Target, a WG repeat-containing protein from Prevotellaceae: MNMNNLKLLILALSCSLVLSCSSTKDVKDMYLVLEVDTTAKYEQYAYVNQDGQTVVPYNRYLLCYTDTIRTIGFVFKPNVGCVAINKKGKELFNVFMANNGNDYPKDGLFRILDKSGTKMGIANMKGQVIVKPKYDAIFPYYEGLAAVAVGCKTVRPQDDPEHEYVVGGKWGFINKQGKEVIPLEYDSIANYRHFENGKALVLKGKKFFHINHRNKECKEEKSML

Starting design, an 81-residue minibinder: MEIEKVIRYREGDEDRKLVVTMYQEPGEPARPRMRLLSRPADVTSDSAYRYAPLSPEELREGWTTYRKLLREHGLPLSPPE

Here is the predicted structure of the unmutated complex.
């Protein structure tokens, strides 16, 4: 092997090694770890990557809800609310706040808000928008379906602050792809606004009845007792 | 499990109670619940408290309290993704 062939072999090996190391490092789970400074009156928060670099500096966010950011983390900004960030520290979405905290992802999905904070959508833990903000209310997924409503408002009674009551509007259900598999045709969804054992209790006009996942009224088999 | 801490203070002409709850269903991660109650400072009746929205500073105080509850019970701040 002459020097030109050796240089070509070294270059090919170097490129293969660089691609292999870079591909392995980039594919391996790069993540951010929460650092907490407790020396002030209030805790202060930062995020540091595996290489010891500060990606989110102290005092950028008032609160940091996530210990380890592998894909999506949740933080709080004054005058904005909860915000989803990726492991590069990029802000992606405004996030629905549950009980004065972040929306907890369910099946890799969480509720997002538009800039006004009045319309709700869905994003996944890959940072993709599944449903652009357009509903006035979205409830958690149960049995693959989430209750949605338009034309409603949220009230919070002073004697029951743990429960928001969504009143009015038209109700339906979306699947995990955001399709309205049950159109916005019901006046309410009773109880906890979700399917249980293949059924949901809906209101249309003055009548409550159960429907299945296919928007068909469940047959009532009454015992002749 | 449900653990509650109540933080009382004065804010301008209001008496305020910040109620911080750590709750955990079996097999679930621990979750916070935070509520703010307010009443006029010149009223002593507990029945005069009404719920109010949290300021950013009150949210910070509640969050710090919640994290302290987690540490006292050996619980992680959040589950793995």
């Amino acid at each position: 092997m002459n020097m030109n062939n050796l240089k070509l072999l070294i270059l090919a090996l170097s490129c293969s090694l660089v691609l292999s190391c870079s591909s392995t490092k980039d594919v391996k789970d790069m993540y951010l770890v929460l650092e907490v400074d407790t020396t002030a009156k209030y805790e202060q928060y930062a995020y540091v990557n595996q290489d010891g670099q500060t990606v989110v500096p102290y005092n950028r966010y008032l609160l940091c809800y996530t210990d380890t950011i592998r894909t999506i983390g949740f933080v709080f900004k004054p005058n904005v609310g909860c915000v989803a960030i990726n492991k590069k520290g990029k802000e992606l979405f405004n996030v629905f706040m549950a009980n004065n905290g972040n929306d907890y992802p369910k099946d890799g999905l969480f509720r997002i808000l538009d800039k006004s904070g009045t319309k709700m959508g869905i994003a996944n833990m890959k940072g993709q928008v599944i449903v652009k903000p357009k509903y006035d209310a979205i409830f958690p997924y149960y049995e693959g379906l989430a209750a949605v409503a338009v034309g409603c408002k949220t009230v919070r009674p002073q004697d029951d602050p743990e429960h928001e009551y969504v009143v009015g509007g038209k109700w339906g259900f979306i699947n995990k792809q955001g399709k309205e598999v049950i159109p916005l045709e019901y006046d309410s969804i009773a109880n906890y606004r979700h399917f249980e054992n293949g059924k949901a209790l809906v209101l249309k006009g003055k009548k409550f009845f159960h429907i299945n996942h296919r928007n068909k009224e469940c047959k009532e088999e009454k015992s002749m007792l | 499990m449900e653990i509650e801490k109540v933080i009382r203070y004065r804010e301008g002409d209001e008496d305020r109670k910040l109620v911080v709850t750590m709750y955990q269903e079996p097999g679930e991660p621990a979750r916070p619940r935070m509520r703010l109650l307010s009443r006029p400072a010149d009223v002593t009746s507990d029945s005069a408290y009404r719920y109010a929205p949290l300021s950013p500073e009150e949210l910070r105080e509640g969050w710090t309290t919640y994290r302290k509850l987690l540490r006292e019970h050996g619980l992680p701040l959040s589950p793995p993704e």

The site centred on the target's hydrophobic L62, L63, Y65 and F76, flanked by Y42 and E43. The binder's helix lay across this patch, its third strand ran along the target loop carrying N99, N100 and Y104, and its tail reached target D67 and R70. All structures and effects on binding here are computed, presumably sensible estimates rather than measurements.

Each variant was built on and compared with the template, the best design so far. Residues belong to the binder unless labelled as the target's.

## L59S and R60A

In the helix, L59 rested on target L63, F76 and N100, and R60 on target Y42 and L62. Shortening both was predicted to weaken binding greatly. No reliable pose emerged, probably because serine and alanine left the hydrophobic patch poorly covered.

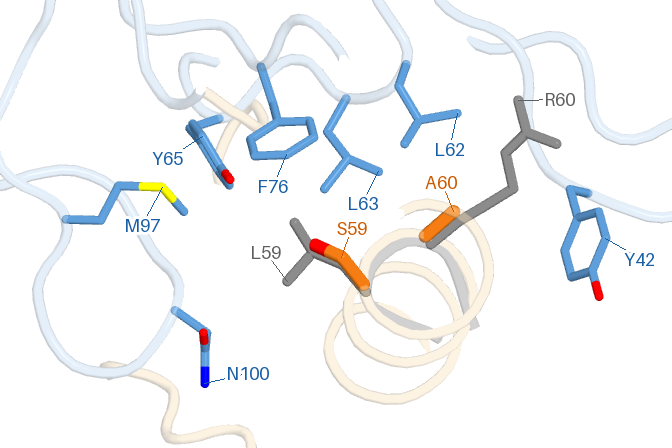
L59S and R60A overlaid on the template pose, with old side chains gray, new ones orange, and target residues including Y42, L63 and F76 blue. These views use one predicted model apiece and draw its polar contacts as dashes; the discussion ignores those that don't recur across predictions.

## P32F and P56A

P32 in the third strand grazed target N99 and Y104, while P56 in the helix brushed target L62. Replacing both brought a large predicted loss. The binder's placement became uncertain, and such light contacts did not explain why.

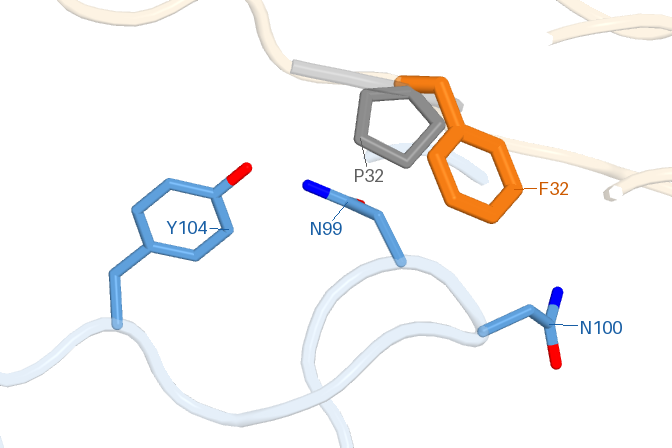
P32F overlaid on the template pose, near target N99, N100 and Y104.

## P29A and R50K

Both edits fell in loops, where P29 lay against target Y104 and R50 just reached target Q158. The variant badly underperformed in silico and had no dependable pose. Losing the proline's packing or stiffness may have mattered, though neither edit was isolated.

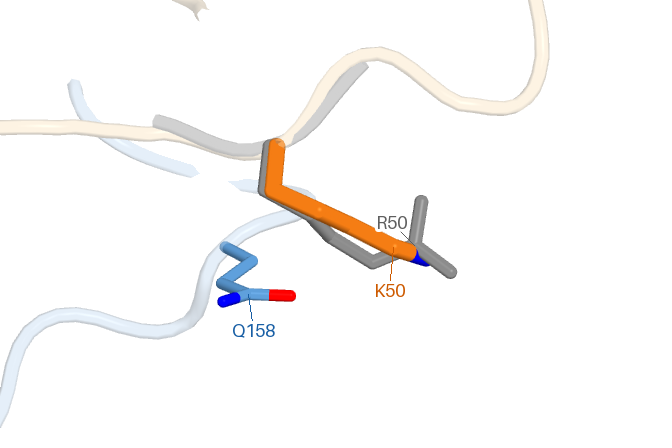
R50K overlaid on the template pose, beside target Q158.

## M34L and P56D

M34 in the third strand hydrogen-bonded through its backbone to target N100, and P56 only skimmed target L62. The pair was predicted to strengthen binding, and this variant became the template.

L34 kept that bond and added a backbone-to-backbone one with target N99, suggesting a better-seated strand. D56 packed against target L62, E57 gained packing and a hydrogen bond with target Y42, and L77 reached target Y65. Either edit could have driven the gain.

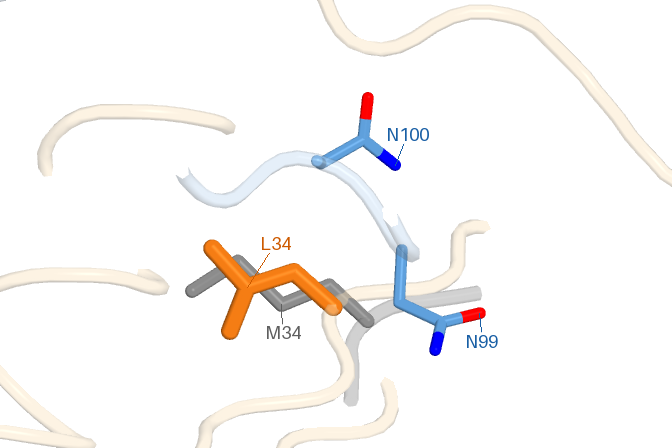
M34L with target N99 and N100.

## P32F and P80E

P32 now sat against target Y104, while P80 in the tail had no lasting contact. With both replaced, the modelled interaction got much weaker and no clear pose remained. Phenylalanine may have fitted poorly here, or the tail may have loosened.

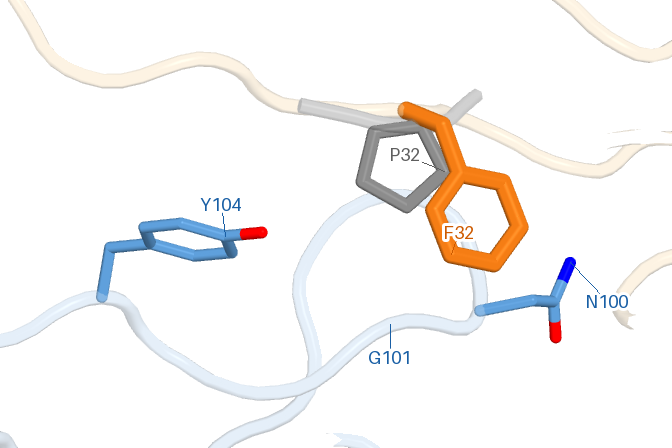
P32F overlaid on the template pose, near target N100, G101 and Y104.

## E14R and P32F

E14 in the second strand made no consistent target contact, and P32 leaned on target Y104. The variant was expected to be a far weaker binder. It could not be placed reliably, which cast suspicion on the recurring P32F without excluding the charge reversal.

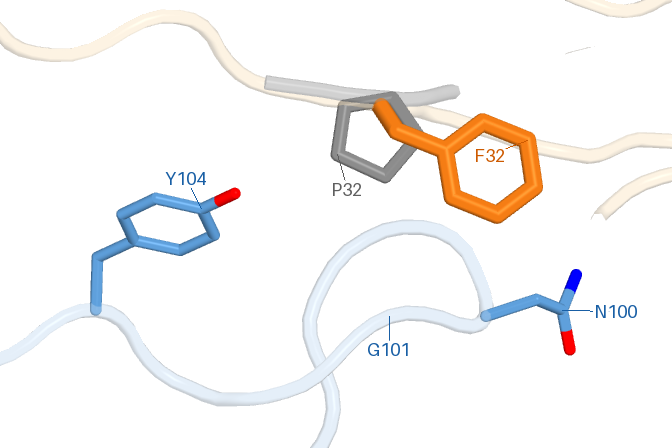
Target N100, G101 and Y104 around P32F, overlaid on the template pose.

## L59F and W63Q

On the helix, L59 contacted target L63 and F76, and W63 covered target L63 and Y65. Editing both gave a large predicted loss.

F59 met target L62, F76 and M97. Q63 kept target L63 and bonded to the backbone of target N100, but left target Y65. The L34 bond to target N99 and the R67 salt bridge to target E43 vanished. Redistributing bulk and adding polarity probably reseated the helix unfavorably.

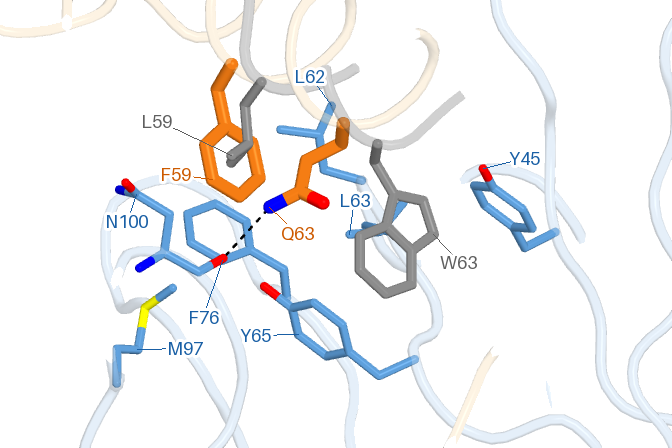
L59F and W63Q among target L62, L63, Y65, F76 and N100.

## L34A and E58Q

L34 held target N99 and N100 through its backbone, whereas E58 in the helix had no regular partner. The modelled interaction got weaker. A34 kept only the bond to target N100, hinting that leucine's bulk helped position the backbone, although E58Q may also have contributed.

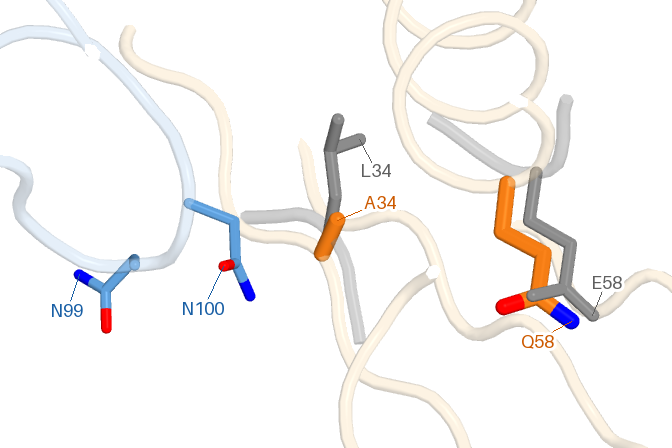
L34A and E58Q, with target N99 and N100.

## P32F and E81Q

P32 touched target Y104, and the terminal E81 lay against target R70 and M125. These edits were predicted to weaken binding sharply, leaving no trustworthy pose. Removing a negative charge near arginine may have compounded a poor phenylalanine fit.

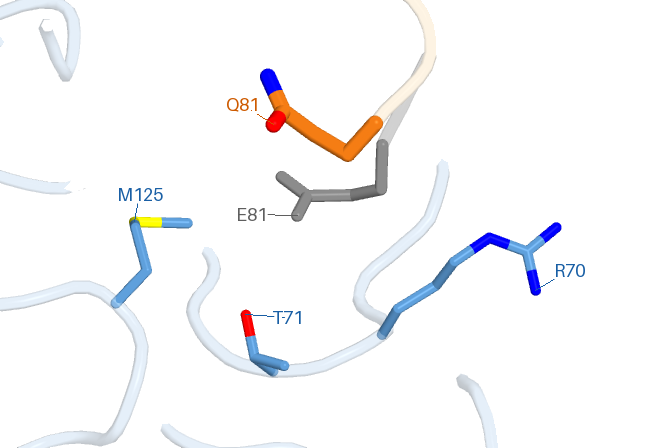
E81Q overlaid on the template pose, near target R70, T71 and M125.

## L37V and E81D

L37 in the third strand grazed target E162, and E81 contacted target R70 and M125. Shortening both produced a large predicted loss.

D81 formed a salt bridge with target R70, but V37 lost contact and the binder shifted. R33 and L34 traded contacts with target N99 for target Y104. The new salt bridge evidently could not offset the other changes.

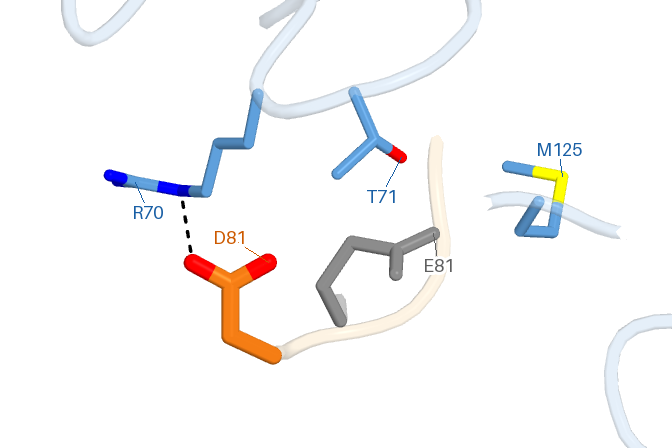
E81D with target R70, T71 and M125.

## R60L and W63E

R60 lay along target Y42 and L62, and W63 on target L63 and Y65. The variant underperformed in silico. Both replacements kept those partners, and L60 added target L63, but R67 lost its salt bridge to target E43. Glutamate was probably a poor match for the hydrophobic surface.

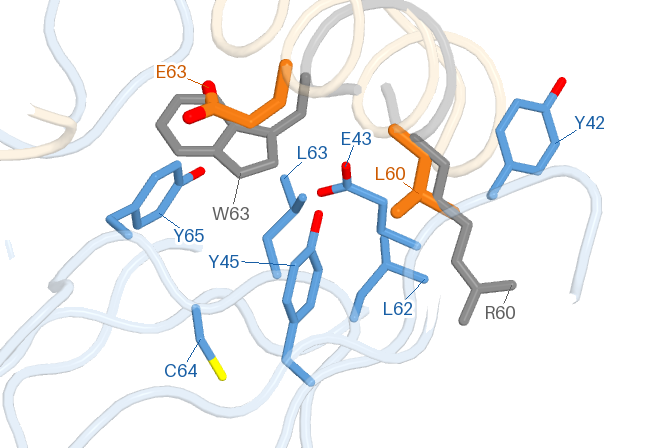
R60L and W63E against target Y42, L62, L63 and Y65.

## E57D and R60D

E57 in the helix made a salt bridge with target K41 and a hydrogen bond with target Y42, while R60 covered target Y42 and L62. The double aspartate was expected to be a much weaker binder. Its pose was unresolved, perhaps because aspartate lacked reach and added negative charge near target E43.

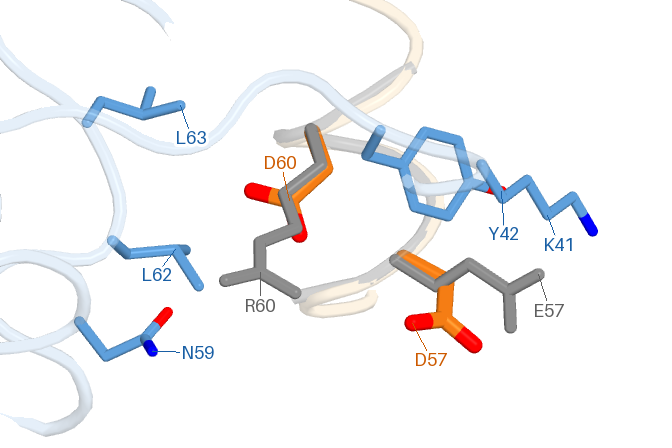
E57D and R60D overlaid on the template pose, near target K41, Y42 and L62.

## A30P and L37F

The loop backbone at A30 hydrogen-bonded to target Y104, and L37 brushed target E162. Predicted binding was about unchanged, so the template stayed. P30 lost its contact while F37 settled against target E162, possibly an even trade.

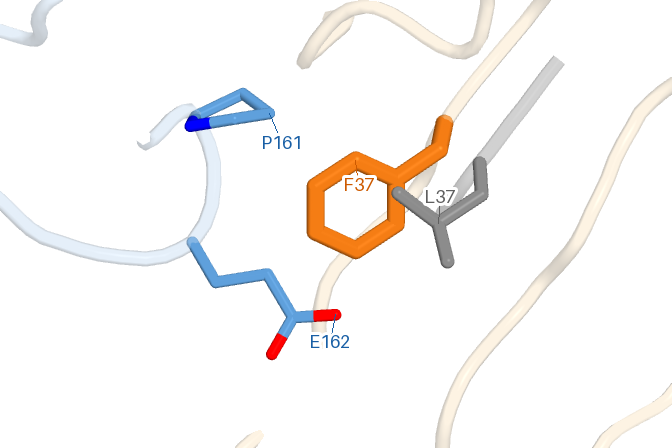
L37F beside target P161 and E162.

## A30M and R31G

A30 bonded to target Y104, and R31 in the third strand packed against it. The variant roughly matched the template in silico and was not kept.

M30 only grazed target P105, and G31 had no stable contact. R33 and L34 switched from target N99 to target Y104, while R16 gained a salt bridge with target E162, which may have compensated.

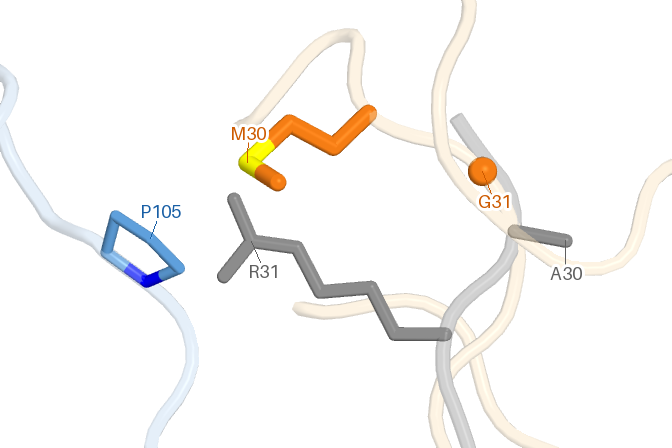
A30M and R31G near target P105, with the template overlaid on the variant's pose.

## P32N and W63P

P32 contacted target Y104, and W63 target L63 and Y65. The modelled interaction got far weaker, with no convincing pose. Proline lacks a backbone NH, so it probably disrupted the helix as well as removing aromatic packing; the share due to P32N was unclear.

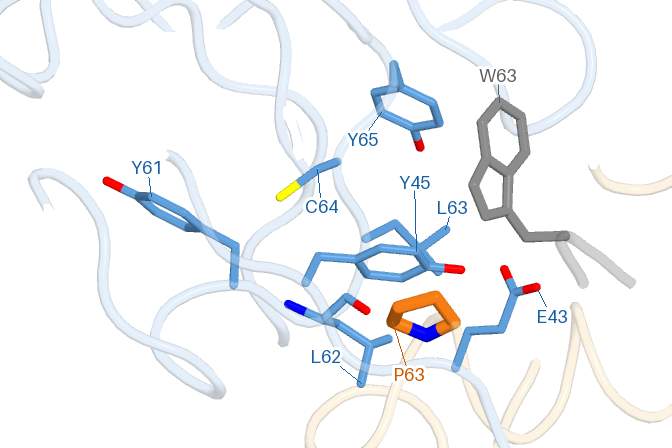
W63P overlaid on the template pose, near target Y45, L63 and Y65.

## R33K and Y66H

R33 in the third strand rested on target N99, and Y66 in the helix lightly touched target Y104. The result was a predicted loss. K33 kept its partner and added a salt bridge to target E162, while H66 lost contact and L77 left target Y65. These mixed changes offered no clear explanation.

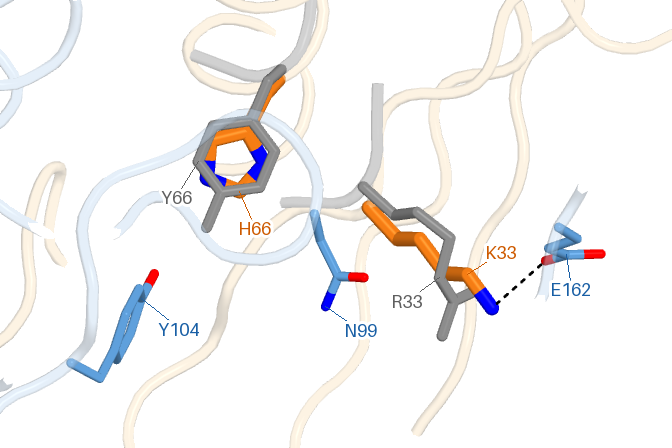
R33K and Y66H with target N99, Y104 and E162.

## D56S and R71Y

Near opposite ends of the helix, D56 packed against target L62 and R71 formed a salt bridge with target E43. The edits were predicted to weaken binding greatly. S56 scarcely reached target L62 and Y71 found no partner, so both ends were probably less well anchored.

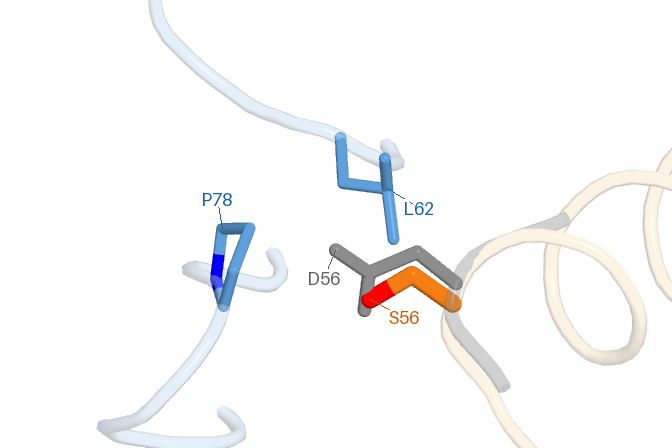
D56S beside target L62 and P78.

## P32F and W63F

P32 lay on target Y104, and W63 on target L63 and Y65. Two phenylalanines gave a predicted gain, and the variant became the template.

F32 packed against target N100, and F63 added target Y45 and C64 to the tryptophan's partners. D56 also reached target P78, and L59 target L62. Every P32F variant retaining W63 had suffered a large predicted loss, so the smaller ring at 63 may have made room for F32. Neither edit was tested alone.

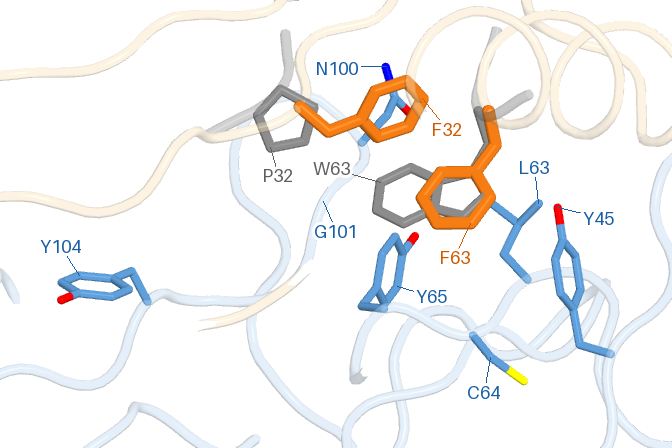
P32F and W63F among target Y45, L63, C64, Y65 and N100.

## Overall best design

The best design carried P32F, M34L, P56D and W63F, and was expected to be a far stronger binder than the start.

Final sequence: MEIEKVIRYREGDEDRKLVVTMYQEPGEPARFRLRLLSRPADVTSDSAYRYAPLSDEELREGFTTYRKLLREHGLPLSPPE

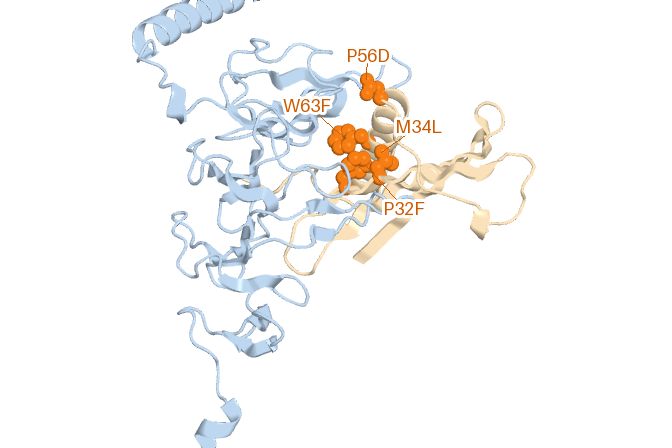
The final complex, with the target pale blue, the binder pale orange and the side chains changed from the start as orange spheres.

## What this target wants

The predictions favored a helix with hydrophobic L59 and aromatic F63 over target L62, L63, Y65 and F76. Long charged side chains lined its edge: E57 at target K41 and Y42, R60 along target Y42 and L62, and R67 and R71 at target E43. D56 packed near the helix start.

At target N99 and N100, they favored a strand bonded through the backbone of L34, and accepted F32 only alongside F63. The tail added backbone hydrogen bonds to target D67 and placed E81 against target R70. Positions 30 and 31 appeared tolerant.

Because edits came in pairs, single-position preferences remain inferences. The predictions argued against short side chains at 57, 59 and 60, polar residues or proline at 63, alanine at 34, F32 combined with W63, and giving up either salt bridge to target E43.